Scientist: A histidine on one of the target's helices sits right against CDR-L3 of our antibody Fv. The target is a DUF4258 domain-containing protein: MEIKILHHAKQRMEAYNVDEDTVQEAIRNPDREVPGHGGRQIAQKKLDGYVLRVVYEKQNHKKVVVTVYKARRERYEI

The starting Fv is: VH: QVQLQESGPGLVKPSQTLSLTCSFSGFSFATDPAGIGWIRQPSGKGLEWLAHIENDDKKWYNPSLKSRLTISKDTSKNQVSLKITSVTAADTAVYFCAHNELDSLFFDYWGQGTLVTVSS VL: DIQMTQSTSSLSASVGDRVTITCRASQSLYNQLNWYQQKPGKAVKLLIYYASNLQSGVPSRFSGSGSGTDYTLTISSLQQEDFATYFCQQGSPTNATFGQGTKLEIK

Modelled complex:
């Protein structure tokens, strides 16, 4: 399945120093995946000192990444 | 349940610095992945996004105003502040703060706004 | 920079009317488009998020539709309390752009 990263998500990736390979790996092999608002999905990946949360939506055979952020690991217990 | 209240000086003279405070309840930057943004509205005009701050102190600014804006937070007081330097009459507006969760791309709760007038 | 256009700045309607308000973007938004209601002296209220999802507590007469560059807010049967200004917004809280607004007035 194709992964599309929106411009806004790319700007946030730059702010958090997260590269595309890391985002794509989180989507393809999440440690946990939970539902978000409005039918969106959140892929969670445990990394050094944080949980990467990748918010995406399925559209027309694509996973469209709409935002990303880092969170404390104890917040999401994965 | 999130509640926000803006406060500001009401009247500011040209060339001065405008300082605004957003006091909030119903969440905490210490525990919650959330953000607070500032949006303004000149009389009879539309909404203009100004700046945003997240719980981990990441900050974003409207590029057209970036040189004049400073956003900051005080986590223990549940407050966010915005400063706008070198104000002119064009900065006269109602100023709103608004909340989002970091996994949400919408402003779910807003304050009622505070009017700031820039006048000699 | 994504430009947002609400082509109608003012719209007159009567209670009971079906009303549509449109918003166009200069680029595809992939349903990242939200609708807000504003009344004078009141906090702005979120109505619709991600093009078509109704926010909790918002009456079901409000709905959102559209995709790509063209999005629509619909009020199926206008009520007295619905006379307000409506804004679309694209992007995220860290880089938001609002449409110019559409003021809905009583006819």
């Amino acid at each position: 399945m194709e992964i599309k990263i929106l411009h806004h998500a790319k700007q946030r990736m730059e702010a958090y120093n997260v590269d595309e390979d890391t985002v794509q790996e989180a989507i393809r092999n999440p440690d946990r995946e939970v539902p978000g608002h409005g039918g969106r999905q959140i892929a969670q990946k445990k990394l050094d000192g944080y949980v990467l949360r990748v918010v995406y939506e399925k559209q027309n055979h694509k996973k469209v990444v709409v935002t990303v952020y880092k969170a404390r690991r104890e917040r999401y217990e994965i | 349940q999130v509640q926000l209240q803006e406060s500001g000086p009401g009247l500011v003279k040209p060339s001065q610095t405008l300082s605004l405070t957003c006091s909030f309840s119903g969440f905490s930057f210490a525990t919650d992945p959330a953000g607070i943004g500032w949006i303004r509205q000149p009389s009879g005009k539309g909404l203009e996004w100004l700046a945003h701050i997240e719980n981990d102190d990441k900050k974003w600014y409207n590029p057209s105003l970036k040189s004049r804006l400073t956003i900051s937070k005080d986590t223990s007081k549940n407050q966010v502040s915005l400063k706008i330097t070198s104000v002119t009459a064009a900065d006269t507006a109602v100023y709103f703060c608004a909340h989002n969760e970091l996994d949400s791309l919408f402003f779910d709760y807003w304050g009622q706004g505070t009017l700031v007038t820039v006048s000699s | 920079d994504i430009q947002m256009t609400q082509s109608t700045s003012s719209l007159s309607a009567s209670v009971g009317d079906r009303v549509t308000i449109t918003c166009r973007a200069s680029q595809s938004l992939y349903n990242q488009l939200n609708w807000y209601q504003q009344k004078p002296g009141k906090a702005v209220k979120l109505l619709i998020y991600y093009a078509s999802n109704l926010q909790s507590g918002v009456p079901s007469r409000f709905s959102g539709s559209g995709s790509g560059t063209d999005y629509t807010l619909t009020i199926s049967s206008l009520q007295q309390e619905d006379f307000a200004t409506y804004f679309c917004q694209q992007g995220s809280p860290t880089n938001a752009t609002f449409g110019q607004g559409t003021k809905l007035e009583i006819k």

Colleague: Every structure and outcome here is computed, and none is confirmed by experiment. H: and L: mark the binder's heavy and light chains, each numbered sequentially, while unprefixed residues, like that histidine, H8, are the target's. Each variant is compared with the parent, the best design so far.

Scientist: H:L102 in CDR-H3 rests against Y69. Does H:L102W sacrifice predicted binding strength?

Colleague: Yes, predicted strength is sacrificed. The tryptophan touches R53, V55 and Y69 and hydrogen-bonds to Y76, and new bonds appear elsewhere. But H:D103 loses Y69 and H:F106 loses H37, so the large ring may gain its contacts at the expense of its own loop.

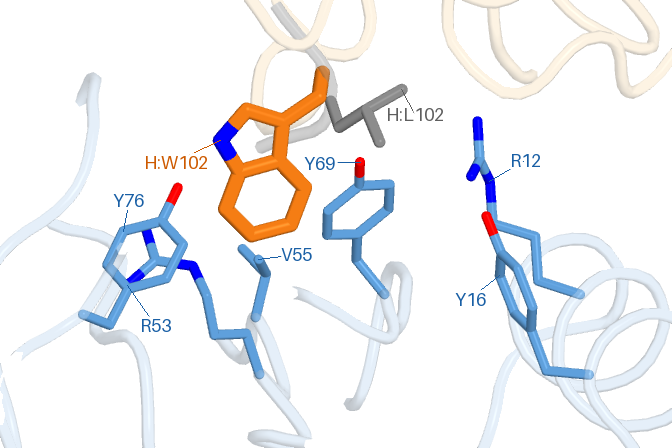
H:L102W near R53, V55, Y69 and Y76, with the old side chain gray, the new one orange and target residues blue. Each close-up shows one of several predicted models, with close polar atoms joined by dashes; some don't hold up in repeat predictions, and the text doesn't count them.

Scientist: H:L105, in the same loop, lies on V66 and T67. Could H:L105F cost the binder some of its modelled grip?

Colleague: Yes, the modelled grip loosens. Phenylalanine keeps both partners and adds H8, while H:D32 gains a salt bridge to R75. The contacts don't explain the loss, though a rigid ring may fit this strand less comfortably.

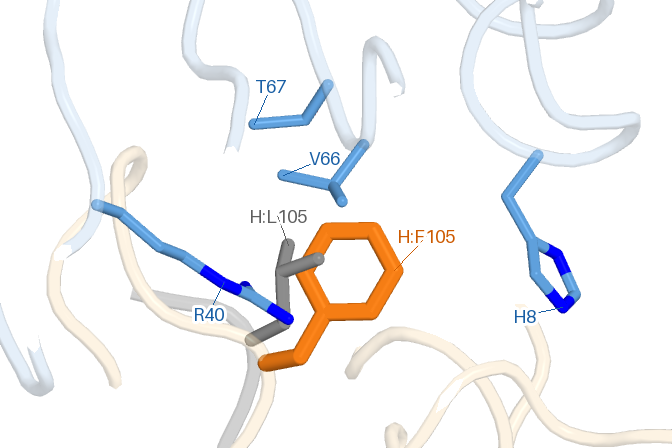
H:L105F beside H8, V66 and T67.

Scientist: L:N31 in CDR-L1 only grazes R40, E57 and Q59. Is L:N31Y predicted to be affinity-enhancing, affinity-reducing or neutral?

Colleague: Strongly affinity-reducing, in the prediction. The variant has no reliable placement on the target, so its contacts are unknown. Perhaps there is too little room for a tyrosine.

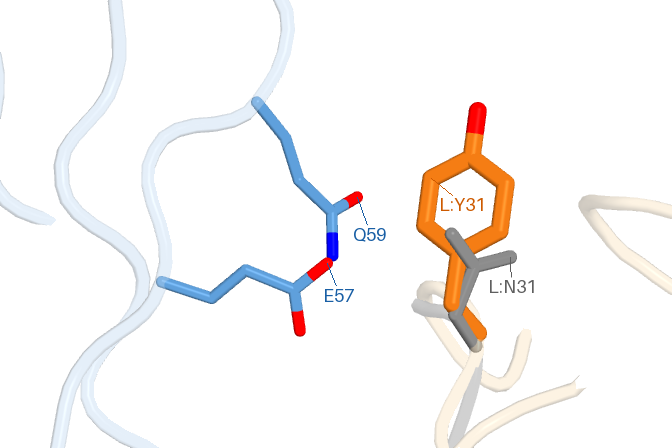
L:N31Y laid onto the parent's pose, near E57 and Q59.

Scientist: H:D103 in CDR-H3 touches I42 and Y69 and forms a salt bridge with R53. Tighter or looser predicted binding after H:D103V?

Colleague: Far looser, as modelled, and the bound arrangement becomes uncertain. Valine can neither pair with arginine's charge nor accept hydrogen bonds through its side chain, which probably matters here.

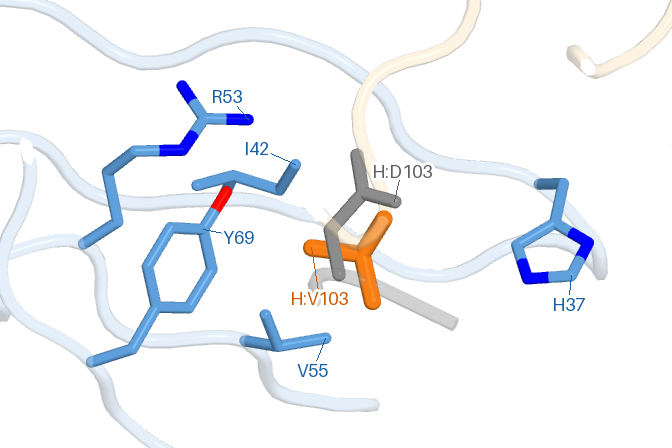
H:D103V among I42, R53 and Y69.

Scientist: L:Y30 in CDR-L1 lies across K4, L6, Q59 and V64, and its backbone hydrogen-bonds to Q59. Does L:Y30N make this a better predicted binder?

Colleague: No, it is predicted to be a much worse one, with no dependable docking. Asparagine is presumably too small and polar to cover L6 and V64 as the ring does.

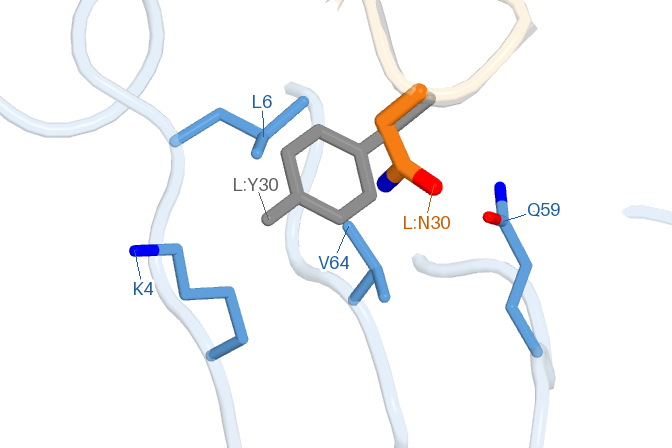
L:Y30N laid onto the parent's pose, with K4, L6, Q59 and V64.

Scientist: H:E101 in CDR-H3 just brushes H37. Does H:E101A sacrifice computed binding strength?

Colleague: No, computed strength is roughly preserved, and the parent stays. Alanine makes no lasting contact, suggesting that the glutamate contributes little in this parent.

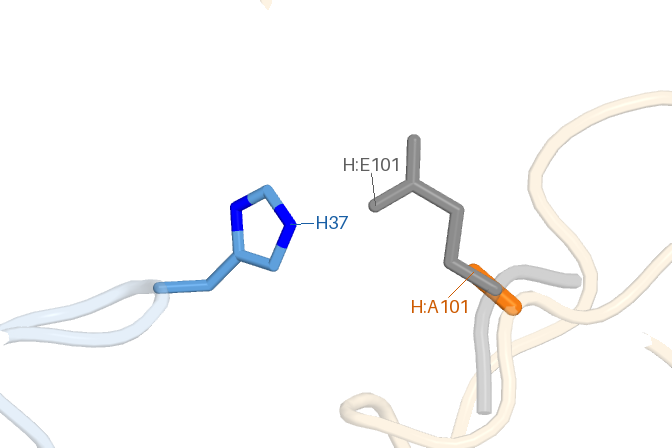
H:E101A near H37.

Scientist: Back to H:L105, on V66 and T67. Could H:L105K cost some of the expected grip?

Colleague: Yes, the expected grip loosens sharply, and no trustworthy complex emerges. Lysine may lose leucine's snug fit while placing a compact charge, costly to strip of water, beside V66.

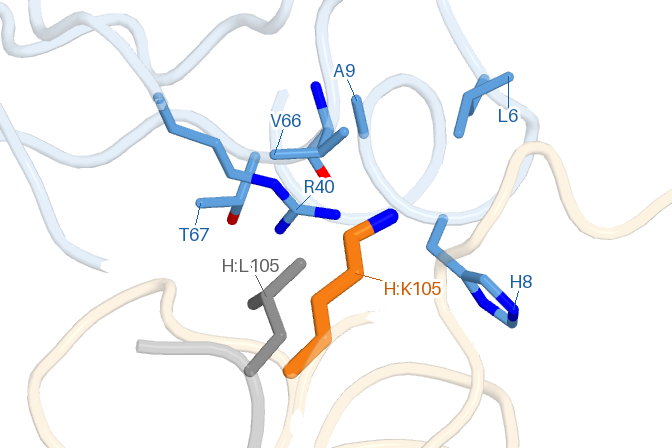
H:L105K laid onto the parent's pose, near H8, V66 and T67.

Scientist: L:Q32 in CDR-L1 hydrogen-bonds to R40. How would you classify the predicted effect of L:Q32E on affinity?

Colleague: It is predicted to be affinity-reducing. An acid looks a natural partner for arginine, yet the glutamate settles against L6 instead. L:Y50 picks up R40, but L:Y30 loses its backbone bond to Q59. Repulsion from nearby E57 may be responsible.

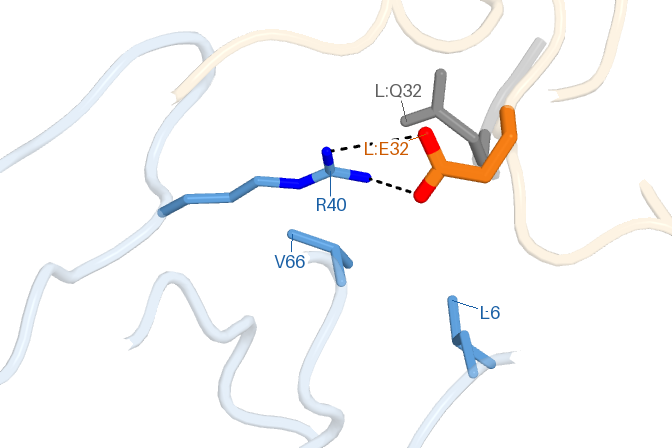
L:Q32E with L6, R40 and V66.

Scientist: L:Y50 in CDR-L2 leans on H37 and R40. Tighter or looser modelled binding after L:Y50Q?

Colleague: Tighter, as modelled, and this becomes the parent. Glutamine still lies against R40, and it hydrogen-bonds to R40, E57 and the backbone of G38. L:Q32 also gains a bond to E57, and the H:D103 backbone gains one to R40. An amide both donates and accepts hydrogen bonds, which likely suits a patch carrying both charges.

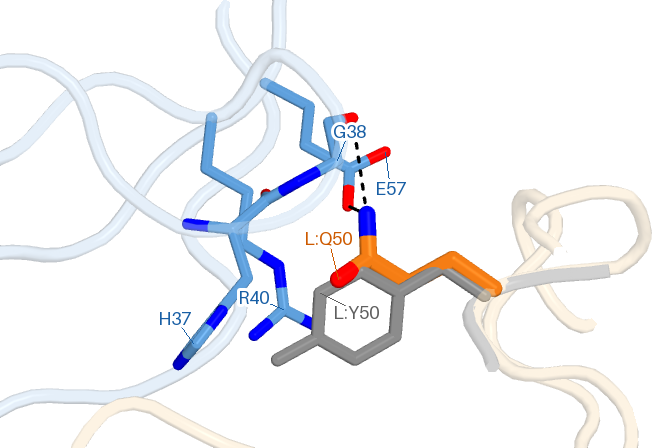
L:Y50Q among H37, G38, R40 and E57.

Scientist: L:Q32 now bonds to R40 and E57 and touches V66. Does L:Q32H make a better binder in the predictions?

Colleague: No, a far worse one is predicted, with no settled position on the target. Histidine's ring probably cannot reproduce the reach and bonding geometry of glutamine, which glutamate also fails to replace.

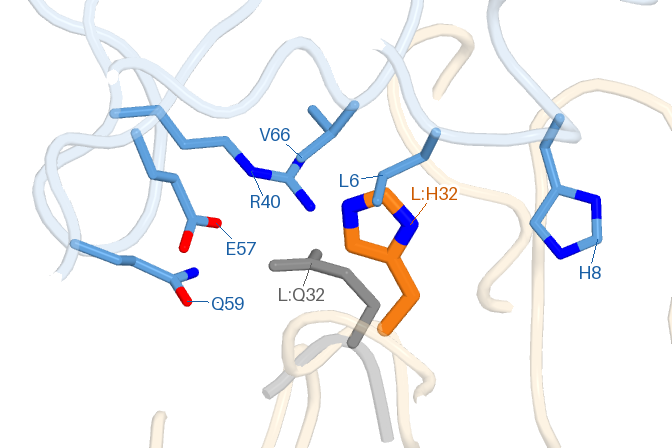
L:Q32H laid onto the parent's pose, near R40, E57 and V66.

Scientist: L:T94 in CDR-L3 hardly reaches R12. Does L:T94I sacrifice predicted binding strength?

Colleague: No, predicted strength improves, and the edit is carried forward. Isoleucine nestles against H8 and Q11. L:S92 gains a hydrogen bond to H8 and L:P93 also meets that histidine, although L:N95 loses its bond to Q11. The larger nonpolar side chain seems to seat the loop better on the helix.

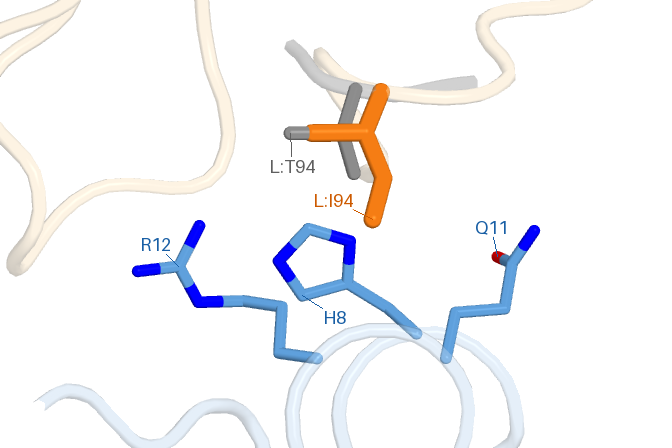
L:T94I beside H8, Q11 and R12.

Scientist: L:Y30 covers K4, L6 and V64 in this parent, with its backbone still bonded to Q59. Could L:Y30Q cost some computed grip?

Colleague: Yes, the computed grip loosens greatly, leaving no credible binding geometry. Glutamine is longer than asparagine yet also fails, so this patch appears to need a broad, largely nonpolar face.

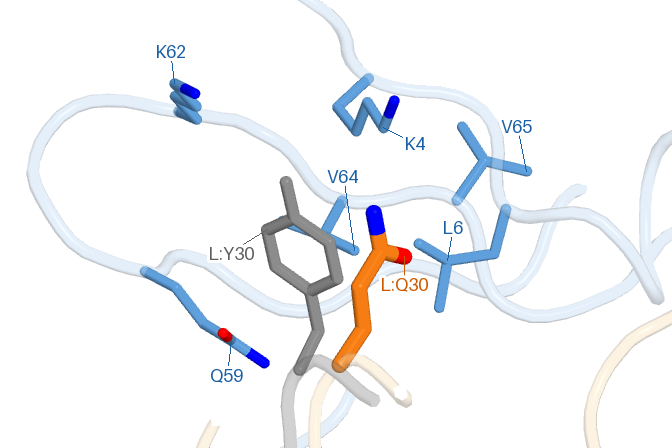
L:Y30Q laid onto the parent's pose, with K4, L6, Q59 and V64.

Scientist: H:L105 now contacts H8 as well as V66 and T67. Classify H:L105R by its predicted effect on affinity.

Colleague: About neutral in the prediction, so leucine stays. Arginine keeps H8 and V66 and hydrogen-bonds to the V66 backbone. Elsewhere a bond to R12 appears, while bonds to A15 and Y16 go. Satisfying its charged tip may let arginine succeed where lysine fails, though the two edits have different parents.

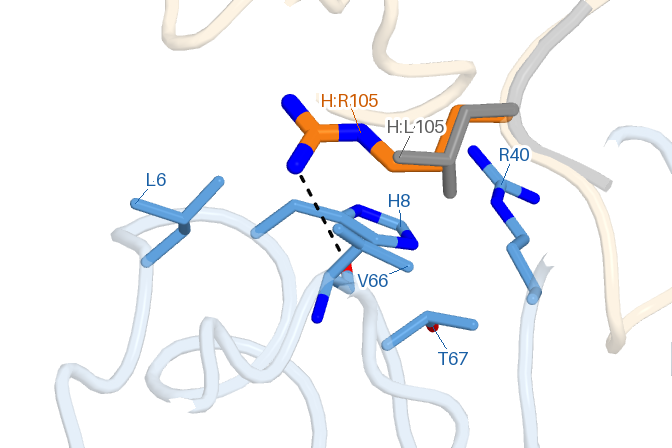
H:L105R beside H8, V66 and T67.

Scientist: H:W60 in CDR-H2 makes only glancing contact with R12 and A15. Is binding expected to be tighter or looser after H:W60H?

Colleague: Much looser is the expectation, and the binder cannot be placed with confidence. Such light contacts don't explain that. The tryptophan might support neighbouring loops in a way the smaller ring cannot.

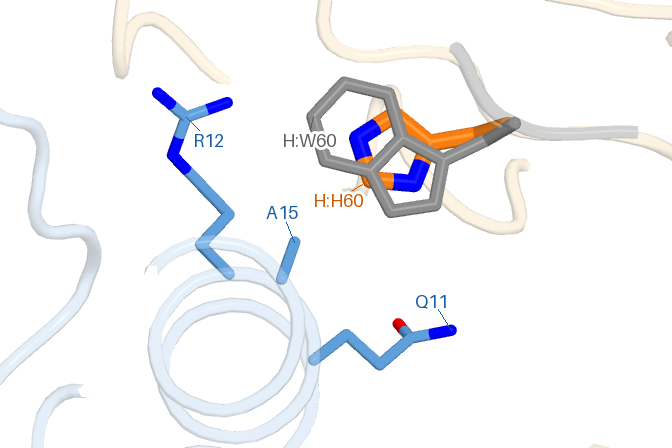
H:W60H laid onto the parent's pose, near Q11, R12 and A15.

Scientist: L:P93 in CDR-L3 sits against H8. Does L:P93T make this a better predicted binder?

Colleague: Yes, it is predicted to, and the variant becomes the parent. Threonine contacts H7 instead. H:W60 and H:L102 close onto R12, the latter adding a backbone hydrogen bond, while CDR-H2 loses bonds to A15 and Y16. Removing proline's constraint may let the binder settle differently along the helix.

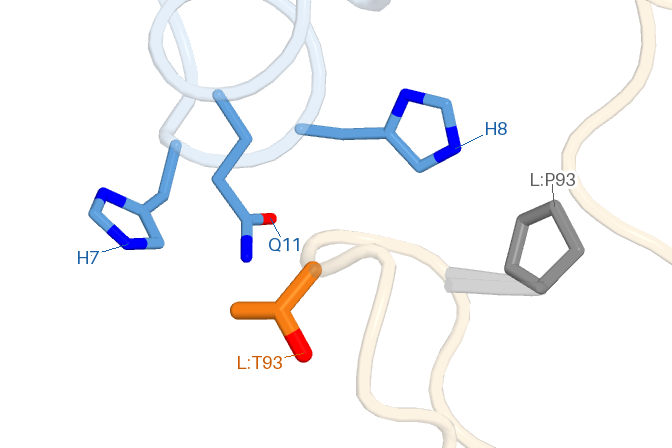
L:P93T with H7, H8 and Q11, the old binder laid onto the new pose.

Scientist: L:N95, further along that loop, now only skims Q11. Does L:N95I sacrifice modelled binding strength?

Colleague: No, modelled strength stays about the same, and the parent is kept. Isoleucine finds no consistent partner, so its nonpolar surface probably goes unused.

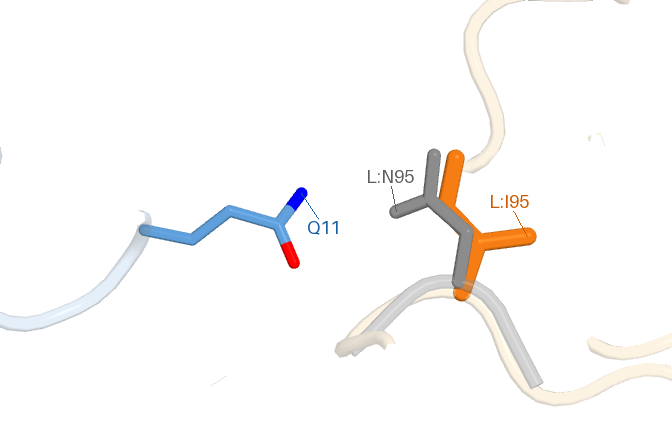
L:N95I near Q11.

Scientist: Which design comes out best overall?

Colleague: The one carrying L:Y50Q/L:P93T/L:T94I. It is predicted to bind far better than the start, with a confidently modelled interface. Its sequence is: VH: QVQLQESGPGLVKPSQTLSLTCSFSGFSFATDPAGIGWIRQPSGKGLEWLAHIENDDKKWYNPSLKSRLTISKDTSKNQVSLKITSVTAADTAVYFCAHNELDSLFFDYWGQGTLVTVSS VL: DIQMTQSTSSLSASVGDRVTITCRASQSLYNQLNWYQQKPGKAVKLLIYQASNLQSGVPSRFSGSGSGTDYTLTISSLQQEDFATYFCQQGSTINATFGQGTKLEIK

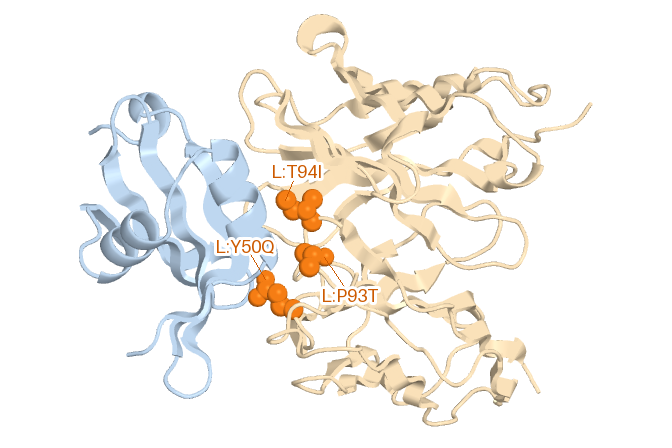
The final complex, with the target pale blue, the binder pale orange and the L:Y50Q/L:P93T/L:T94I side chains as orange spheres.

Scientist: So what does this target want from a binder?

Colleague: On the strands, the predictions favor tyrosine at L:30 over K4, L6 and V64, and neutral glutamines at L:32 and L:50 to bond with both R40 and E57. On the helix, they favor threonine at L:93 beside H7 and nonpolar isoleucine at L:94 against H8 and Q11.

In the heavy chain, they favor keeping H:L102 on Y69 and H:W60 by R12. They also favor H:D103, although it ends up touching Y69 and bonding to R40 through its backbone, without its original salt bridge. Leucine suits H:105 over V66, with arginine tolerated, while H:101 and L:95 seem indifferent to the edits tried.

They disfavor larger rings at H:102, H:105 and L:31, lysine at H:105, amides at L:30, and glutamate or histidine at L:32. They also caution against assuming that extra contacts make a better design, or that a residue with little target contact is free to change.